User: The target is an HTH hxlR-type domain-containing protein from the Bacteroidota/Chlorobiota group: MFVCSPETCPVTYTTSIIGGRWKPIIIYLISEGICRFGDMQRSMPLITKTMLTQELRDLERNGIIHRQVFAEIPPRVEYSLTDWGKKTLPVLQAMAVWGNEFRAKQ

The starting binder is a nanobody (VHH): EVQLVESGGGLVQPGGSLRLSCVGSGRDISNYRMGWYRQAPGQEPEFLARILPENFPKYADSVKGRFTISRDLAKSTVYLQMDYLKPEDTAVYYCNAQGWFSQPLAWGQGTQVTVSS

A model of the two together, with the target as the first chain:
């Protein structure tokens, strides 16, 4: 008999990687071509620079996004979704559908 | 429920210009991804342009440099400025609204654009 726990639940694992207040929004923005720190911050006026930095680092550490530095003056930094990052989009879309339906009934 | 109505289509000579309008009602469209598509008879629909709430436009390669998407939040309206029109641009033009992660919300009924000498 398997023990049900956060460590063995694939849904809990998924939310630990791409869940939370900001990570779904960041993934969405990058998928739409908003791929620079400043543009993301303007799209999310309530996020602090410190928080956006931390969220991007977490997503990069977990292999969801890729950070590329272009050698120009000043350096240009862009983020993109990895192959695994792109696979999160159908999951997040399903969550958005459910969330919109649930909110509409409140 | 958001409802979308396109206008501004018509007959124009090659090289001419038109500005299409898409007026939203029922809900404030300021927070939606708004897009323009077109469909000629017997063809698959073609993506043209979209604009995010923060005014980040994106264009299909086929229209980049000739078409400009914009929005007027006070009028709940999205525009498609079309310059240097060609006969190949002849089609019914549709606007649409999408929610988060491309969730489809609404389509307009379409407006005809005909480019002919």
């Amino acid at each position: 008999m398997f023990v049900c726990s956060p460590e063995t639940c694939p849904v809990t694992y998924t939310t630990s990687i791409i869940g939370g207040r900001w990570k779904p929004i960041i993934i969405y923005l990058i998928s739409e071509g908003i791929c620079r720190f400043g543009d993301m911050q303007r799209s999310m006026p309530l996020i602090t620079k410190t928080m956006l930095t931390q969220e991007l680092r977490d997503l990069e550490r977990n292999g969801i996004i890729h950070r590329q530095v272009f050698a120009e003056i000043p350096p240009r930094v862009e983020y993109s979704l990895t192959d695994w990052g792109k696979k999160t989009l159908p999951v997040l879309q399903a969550m958005a559908v459910w969330g919109n339906e649930f909110r509409a009934k409140q | 429920e958001v409802q979308l109505v396109e206008s501004g289509g018509g007959l124009v000579q090659p090289g001419g210009s038109l500005r299409l309008s898409c007026v939203g009602s029922g809900r404030d469209i300021s927070n939606y991804r708004m897009g323009w598509y077109r469909q000629a008879p017997g063809q698959e629909p073609e993506f043209l342009a979209r604009i995010l709430p923060e005014n980040f436009p994106k264009y299909a390669d086929s229209v980049k440099g000739r078409f400009t998407i914009s929005r007027d939040l006070a009028k709940s309206t999205v525009y498609l400025q079309m310059d240097y029109l060609k006969p190949e641009d002849t089609a019914v033009y549709y606007c649409n609204a999408q929610g988060w992660f491309s969730q489809p919300l609404a389509w307009g009924q379409g407006t005809q654009v005909t480019v002919s000498s």

Which site are we looking at?

Expert: A mostly helical surface. It includes the target's Pro24, Ile27, Tyr28 and Glu32, Ile34 in a loop, then Asp39, Arg42 and Ser43, and a stretch from Leu89 to Arg103. Both chains are numbered sequentially, with no antibody numbering scheme. All structures and binding outcomes here come from computation rather than experiment. Each design is built on, and compared with, the best so far, called the incumbent.

User: Predict the outcome of the binder mutation Phe56Ile, in CDR2, on complex formation.

Expert: Complex formation is predicted to be disfavoured. A branched aliphatic side chain replaces an aromatic ring, but neither this design nor the starting one docks reliably, so contacts cannot explain the drop. The start remains the incumbent.

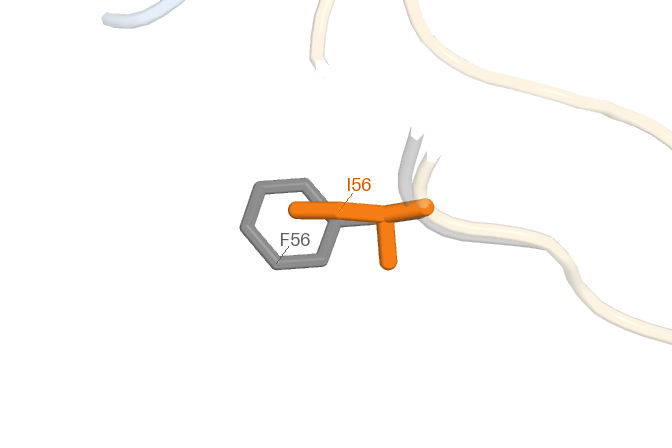
Phe56Ile, with the old binder laid onto the new pose, shows the old side chain in gray and the new in orange; target residues, blue in these close-ups, are too distant to appear. Here and below, any dashes link polar atoms that lie close in one sampled model; the text follows the consensus of the predictions, so the two can differ.

User: Determine whether binding rises after Leu52Ser and Glu54Leu in CDR2, with Ser102Leu in CDR3.

Expert: No, it is predicted to fall. The placement is still uncertain, and the loss cannot be assigned to any one mutation. None is kept.

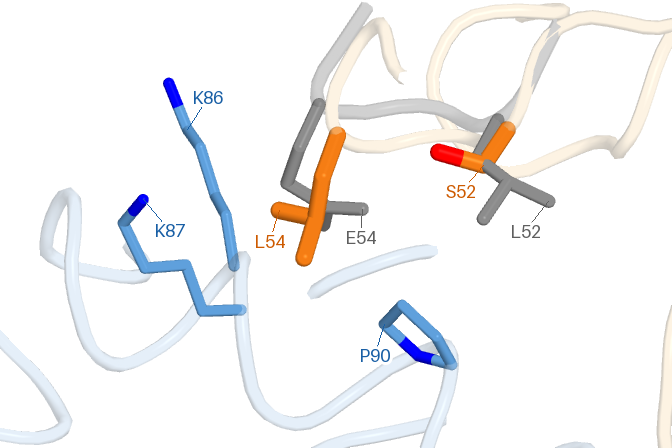
Glu54Leu and Leu52Ser, with the old binder laid onto the new pose, beside target Lys86, Lys87 and Pro90.

User: Which direction does binding move with Glu54Gly, plus Trp100Gly and Gln103Pro in CDR3?

Expert: Upward, in the prediction, and a credible complex appears. The backbone of binder Gly54 hydrogen-bonds to target Arg42, Gly100 grazes target Tyr28, and Pro103 rests against target Val97. Removing bulk and stiffening CDR3 may help the loops settle, though the mutations share the credit. This design becomes the incumbent.

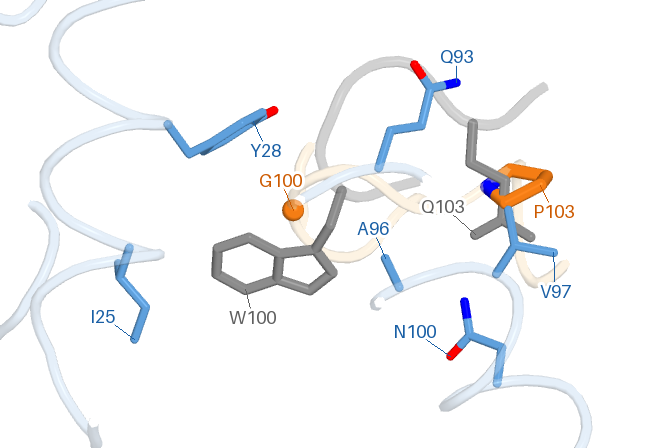
Gln103Pro and Trp100Gly, with target Tyr28, Val97 and Asn100.

User: Could Gly54Ala with Phe56His boost binding to the target?

Expert: No, it is predicted to reduce binding sharply, and the pose becomes unreliable. In the incumbent, Gly54 bonds to target Arg42 while Phe56 lies against target Ile34, Asp39 and Arg42. The more polar histidine may cover that patch poorly, but the mutations are not separated here. Both are dropped.

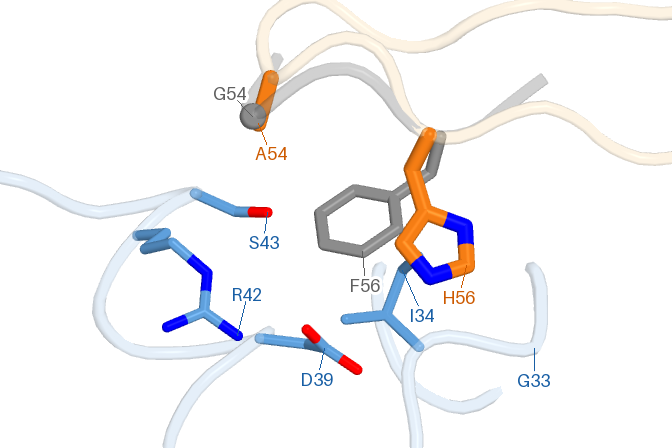
Phe56His and Gly54Ala, with target Ile34, Asp39, Arg42 and Ser43.

User: Will Arg50His, in CDR2, let the binder engage the target more strongly?

Expert: No, less strongly by prediction, with no dependable pose. Binder Arg50 forms a salt bridge with target Glu32 and hydrogen-bonds to its backbone. Histidine is shorter and mostly uncharged, so it probably cannot do the same job. Arginine stays.

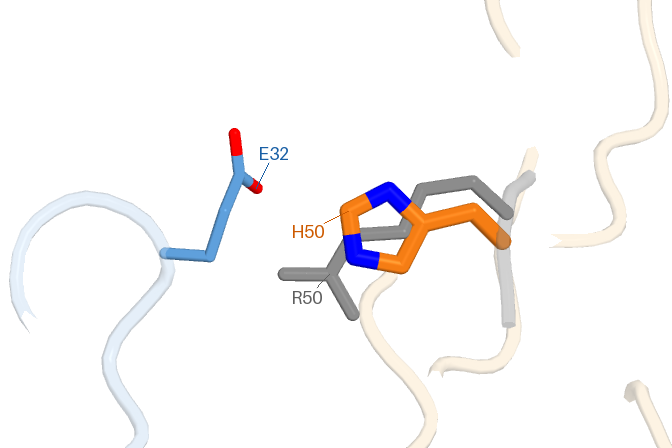
Arg50His, with target Glu32.

User: Predict the outcome of Gly54Leu, Ser102Phe and Leu105Val together.

Expert: Complex formation is predicted to be strongly disfavoured, and the docking turns uncertain. In the incumbent, binder Ser102 sits against target Ala96 and hydrogen-bonds to target Asn100, which binder Leu105 only brushes. Phenylalanine cannot make that side-chain bond, and leucine might crowd position 54 near target Arg42. The blame cannot be divided, and all are discarded.

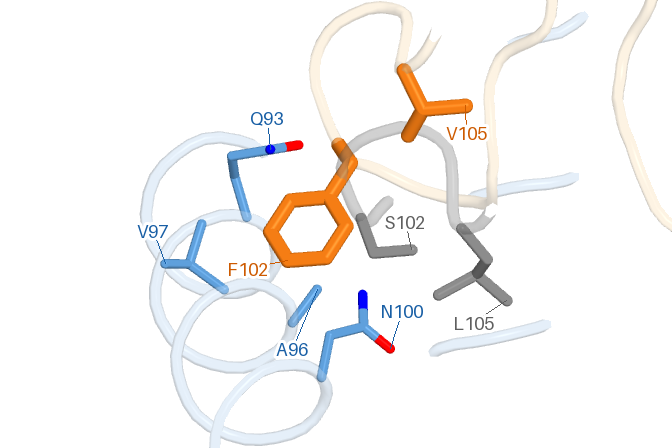
Ser102Phe and Leu105Val, with target Gln93, Ala96, Val97 and Asn100.

User: Determine whether binding rises after Gly54Ser with Phe101Trp.

Expert: No, predicted binding falls steeply, leaving no trustworthy pose. Binder Phe101, in CDR3, nestles among target Ile27, Tyr28, Leu89, Leu92 and Gln93. Tryptophan may be too large for this mostly hydrophobic pocket, although serine could also be responsible. The incumbent stands.

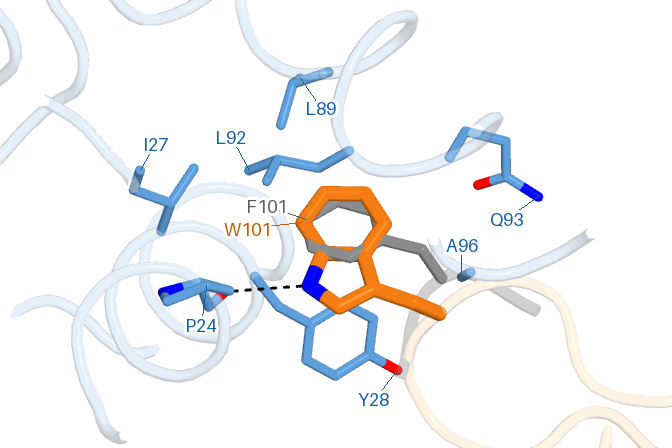
Phe101Trp, with target Ile27, Tyr28, Leu89, Leu92 and Gln93.

User: Which direction does binding move with Gly100Val?

Expert: Nowhere; the prediction stays about flat. Valine makes fuller contact with target Tyr28 than glycine does, and binder Arg33, in CDR1, gains a salt bridge with target Glu32. However, binder Pro103 leaves target Val97. The changes may cancel, and Gly100 stays.

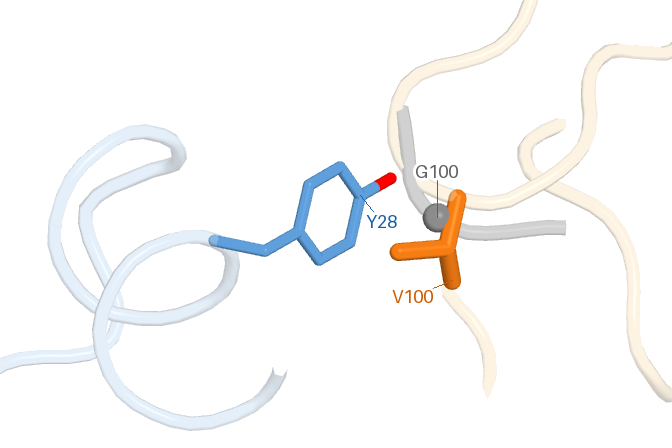
Gly100Val, with target Tyr28.

User: Could Gly54Ser alone boost binding?

Expert: No, it likely reduces binding, and the model cannot place the binder with confidence. Glycine's bond to target Arg42 uses the backbone, so serine's hydroxyl may be an awkward addition there. The drop is smaller than with Phe101Trp included, suggesting that tryptophan does harm of its own. Serine is not kept.

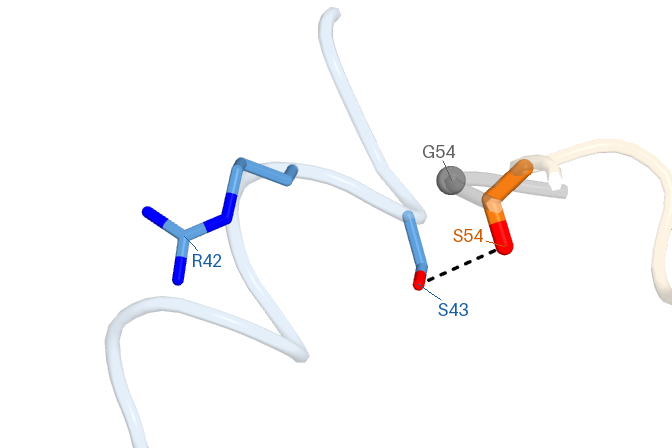
Gly54Ser, with target Arg42 and Ser43.

User: Will Phe101Tyr let the binder engage the target more strongly?

Expert: No, about as strongly, according to the prediction. Tyrosine hydrogen-bonds to the backbone of target Pro24 and Tyr28 and lies against both, as well as Leu92 and Gln93. It gives up target Ile27 and Leu89, and binder Pro103 loses Val97. New polar bonds seem to offset lost hydrophobic contact, and Phe101 stays.

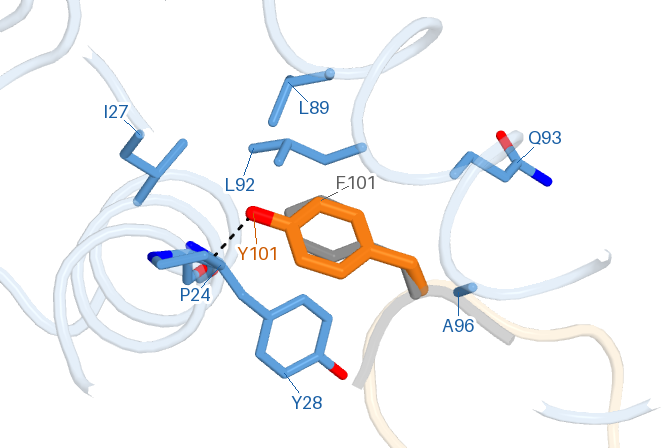
Phe101Tyr, with target Pro24, Tyr28, Leu92 and Gln93.

User: Predict the outcome of Leu52Trp on complex formation.

Expert: It is predicted to be heavily disfavoured, and no reliable pose remains. Binder Leu52 fits against target Glu32 and Ile34. The much larger indole ring probably has no room there, so leucine is retained.

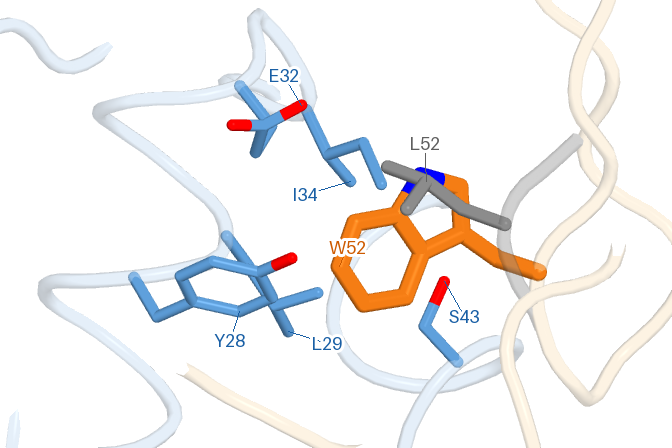
Leu52Trp, with target Tyr28, Glu32 and Ile34.

User: Determine whether binding rises after Gly54Trp with Gly100Tyr.

Expert: No, the computed binding falls and the placement becomes doubtful. Large rings replace the glycines beside target Arg42 and Tyr28. Crowding is plausible, but either mutation could be the cause, and neither is kept.

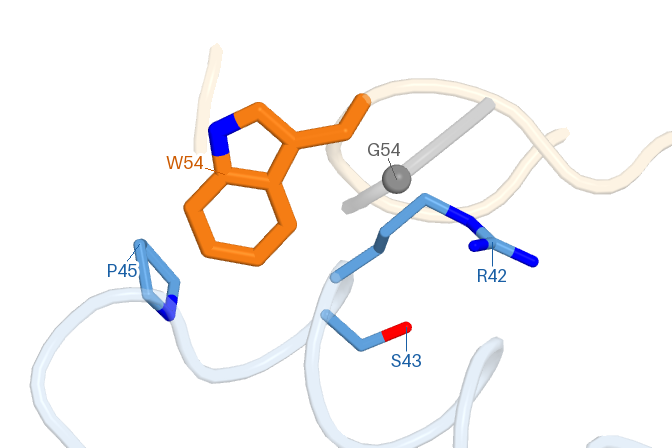
Gly54Trp, with target Arg42, Ser43 and Pro45.

User: Which direction does binding move with Asn55Gly and Gly100Trp?

Expert: Downward, as modelled. Binder position 55, in CDR2, has no lasting contact either way. Trp100 leans on target Tyr28, Arg33 gains its salt bridge to target Glu32, and Phe56 reaches target Ser43. Meanwhile Pro53 loses its backbone hydrogen bond to Ser43, Phe101 loses target Ile27, and Pro103 loses Val97. Either added bulk or a looser CDR2 could explain the shift. The incumbent holds.

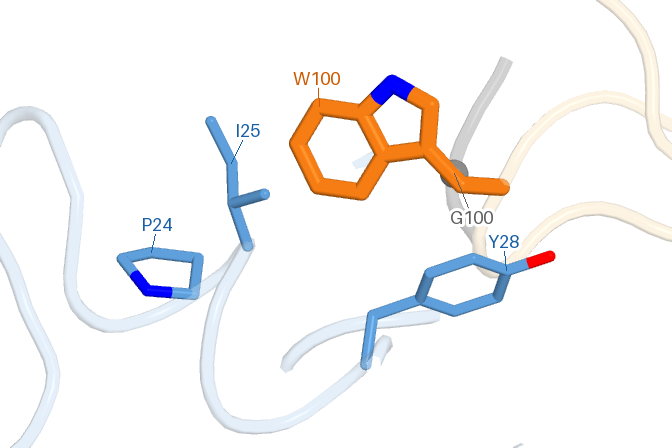
Gly100Trp, with target Pro24, Ile25 and Tyr28.

User: Could Gly100Pro boost binding?

Expert: Yes, it is expected to. Proline sits firmly against target Tyr28, which glycine only skims. Binder Phe101 trades target Ile27 for Pro24, and Pro103 leaves Val97. Valine also reaches Tyr28 without a predicted gain, so proline's advantage may come from fixing the shape of CDR3. This is the new incumbent.

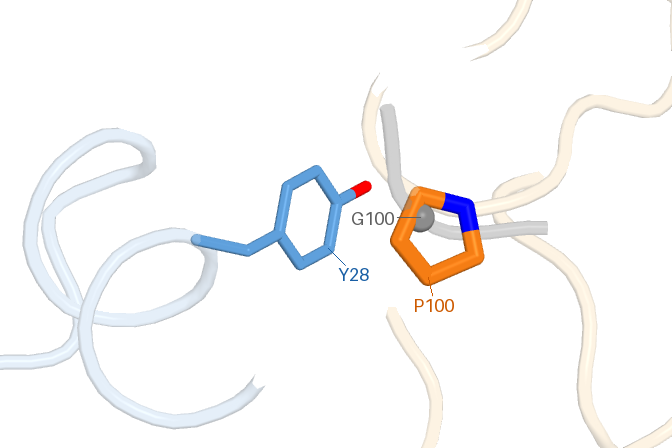
Gly100Pro, with target Tyr28.

User: Will Phe56Lys with Phe101Thr let the binder engage more strongly?

Expert: No, far less strongly in the prediction, and the pose is no longer credible. Phe56 covers target Ile34, Asp39 and Arg42, while Phe101 contacts target Pro24, Tyr28, Leu92 and Gln93. Lysine and threonine lack those broad hydrophobic faces, which probably matters, though their separate costs are unknown. Both phenylalanines stay.

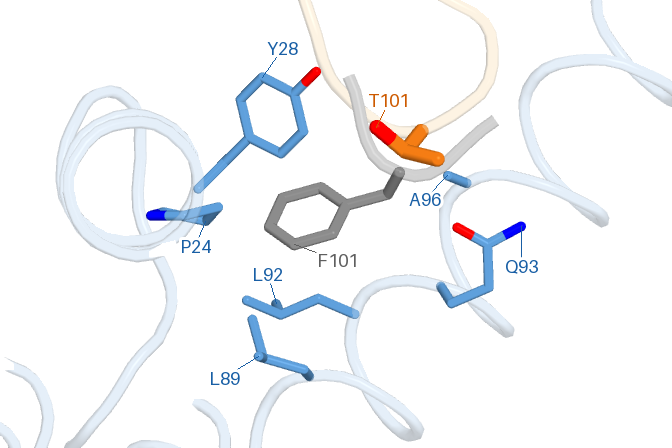
Phe101Thr, with target Pro24, Tyr28, Leu92 and Gln93.

User: Predict the outcome of Asn31Asp, in CDR1.

Expert: It is predicted to leave complex formation essentially unaffected. Neither residue keeps a contact with the target, so the added charge presumably has little to act on. The incumbent is unchanged.

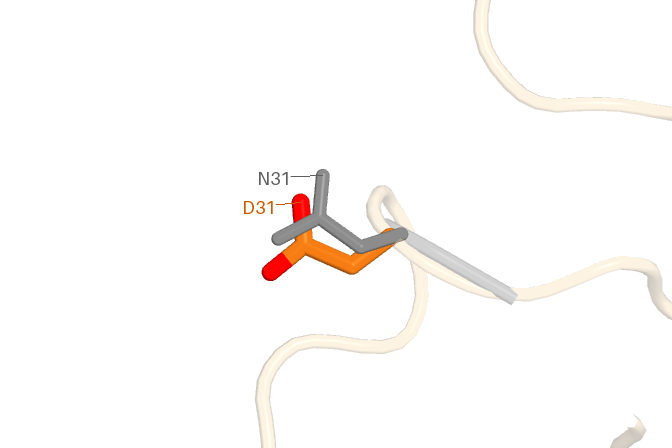
Asn31Asp, with no target residue near enough to be drawn.

User: Determine whether binding rises after Pro53Arg, in CDR2.

Expert: No, it is predicted to fall. Binder Pro53 makes a backbone hydrogen bond to target Ser43, whereas arginine lies against target Pro45 instead. Proline may hold the loop in a helpful shape, and a positive charge may be unwelcome near target Arg42. Pro53 stays.

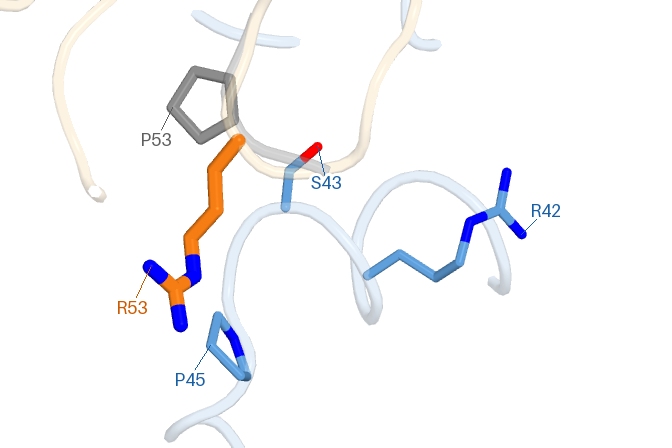
Pro53Arg, with target Arg42, Ser43 and Pro45.

User: Which direction does binding move with Gly54Ala alone?

Expert: Upward, by prediction. In this incumbent, Gly54 only grazes target Arg42 and Ser43. Alanine settles against Ser43 and binder Phe101 regains target Ile27, although Pro53 loses its bond to Ser43. A methyl group seems to suit a spot where serine does not. This points to histidine as the problem in the earlier Gly54Ala and Phe56His design, though that one also lacks Pro100. The Ala54 design becomes the incumbent.

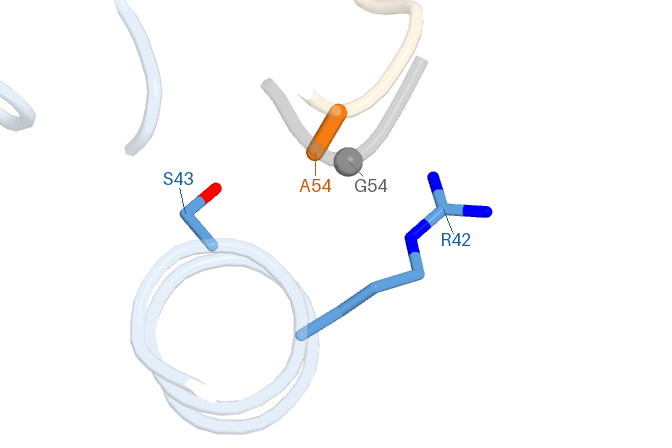
Gly54Ala, with target Arg42 and Ser43.

User: Could Tyr32Leu in CDR1, with Gly99Leu in CDR3, boost binding?

Expert: Yes, the pair is predicted to boost it. Binder position 32 makes no steady contact before or after, and Leu99 just brushes target Asn100 and Arg103, which glycine does not reach. Such light contact hardly explains the gain, and neither mutation can be credited alone. Both are carried forward.

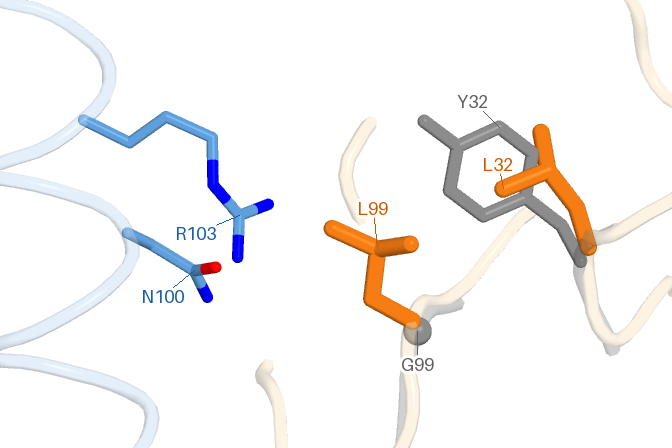
Gly99Leu and Tyr32Leu, with target Asn100 and Arg103.

User: Which design is best overall?

Expert: This last incumbent, whose sequence is: EVQLVESGGGLVQPGGSLRLSCVGSGRDISNLRMGWYRQAPGQEPEFLARILPANFPKYADSVKGRFTISRDLAKSTVYLQMDYLKPEDTAVYYCNAQLPFSPPLAWGQGTQVTVSS

Relative to the start, it carries Tyr32Leu, Glu54Ala, Gly99Leu, Trp100Pro and Gln103Pro. Its predicted binding is far better, and its interface is modelled with confidence.

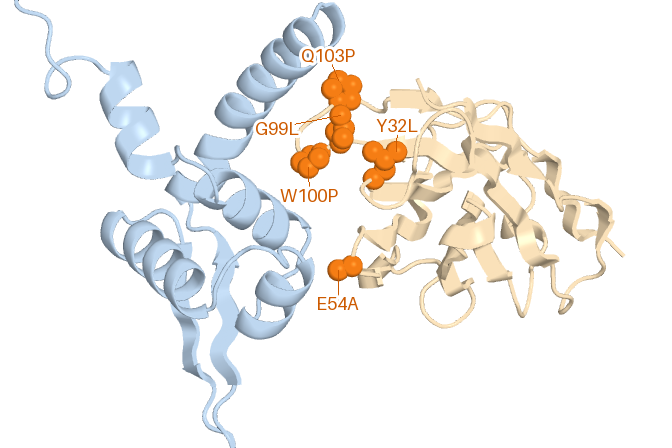
The whole final complex, with the target in pale blue, the binder in pale orange, and side chains that differ from the start as orange spheres.

User: So what does this target want from a binder?

Expert: In CDR3, the predictions favour a phenylalanine-sized ring at position 101, set among target Pro24, Ile27, Tyr28, Leu92 and Gln93; tyrosine does about as well. Beside it, they favour a compact, rigid proline at 100 against target Tyr28. The small, polar Ser102 supplies a hydrogen bond to target Asn100.

Around target Glu32, they favour positive charge, with binder Arg50 and Arg33 forming salt bridges, and a medium hydrophobic side chain, Leu52, that also meets target Ile34. The rest of CDR2 does best with proline at 53, a small nonpolar alanine at 54 against target Ser43, and phenylalanine at 56 over target Ile34 and Asp39.

On the binder, the predictions argue against histidine at 50, tryptophan at 52, arginine at 53, serine at 54 and probably tryptophan at 101. Bulky residues at 54 and polar replacements for either phenylalanine also look unfavourable, though that evidence comes only from combined mutations.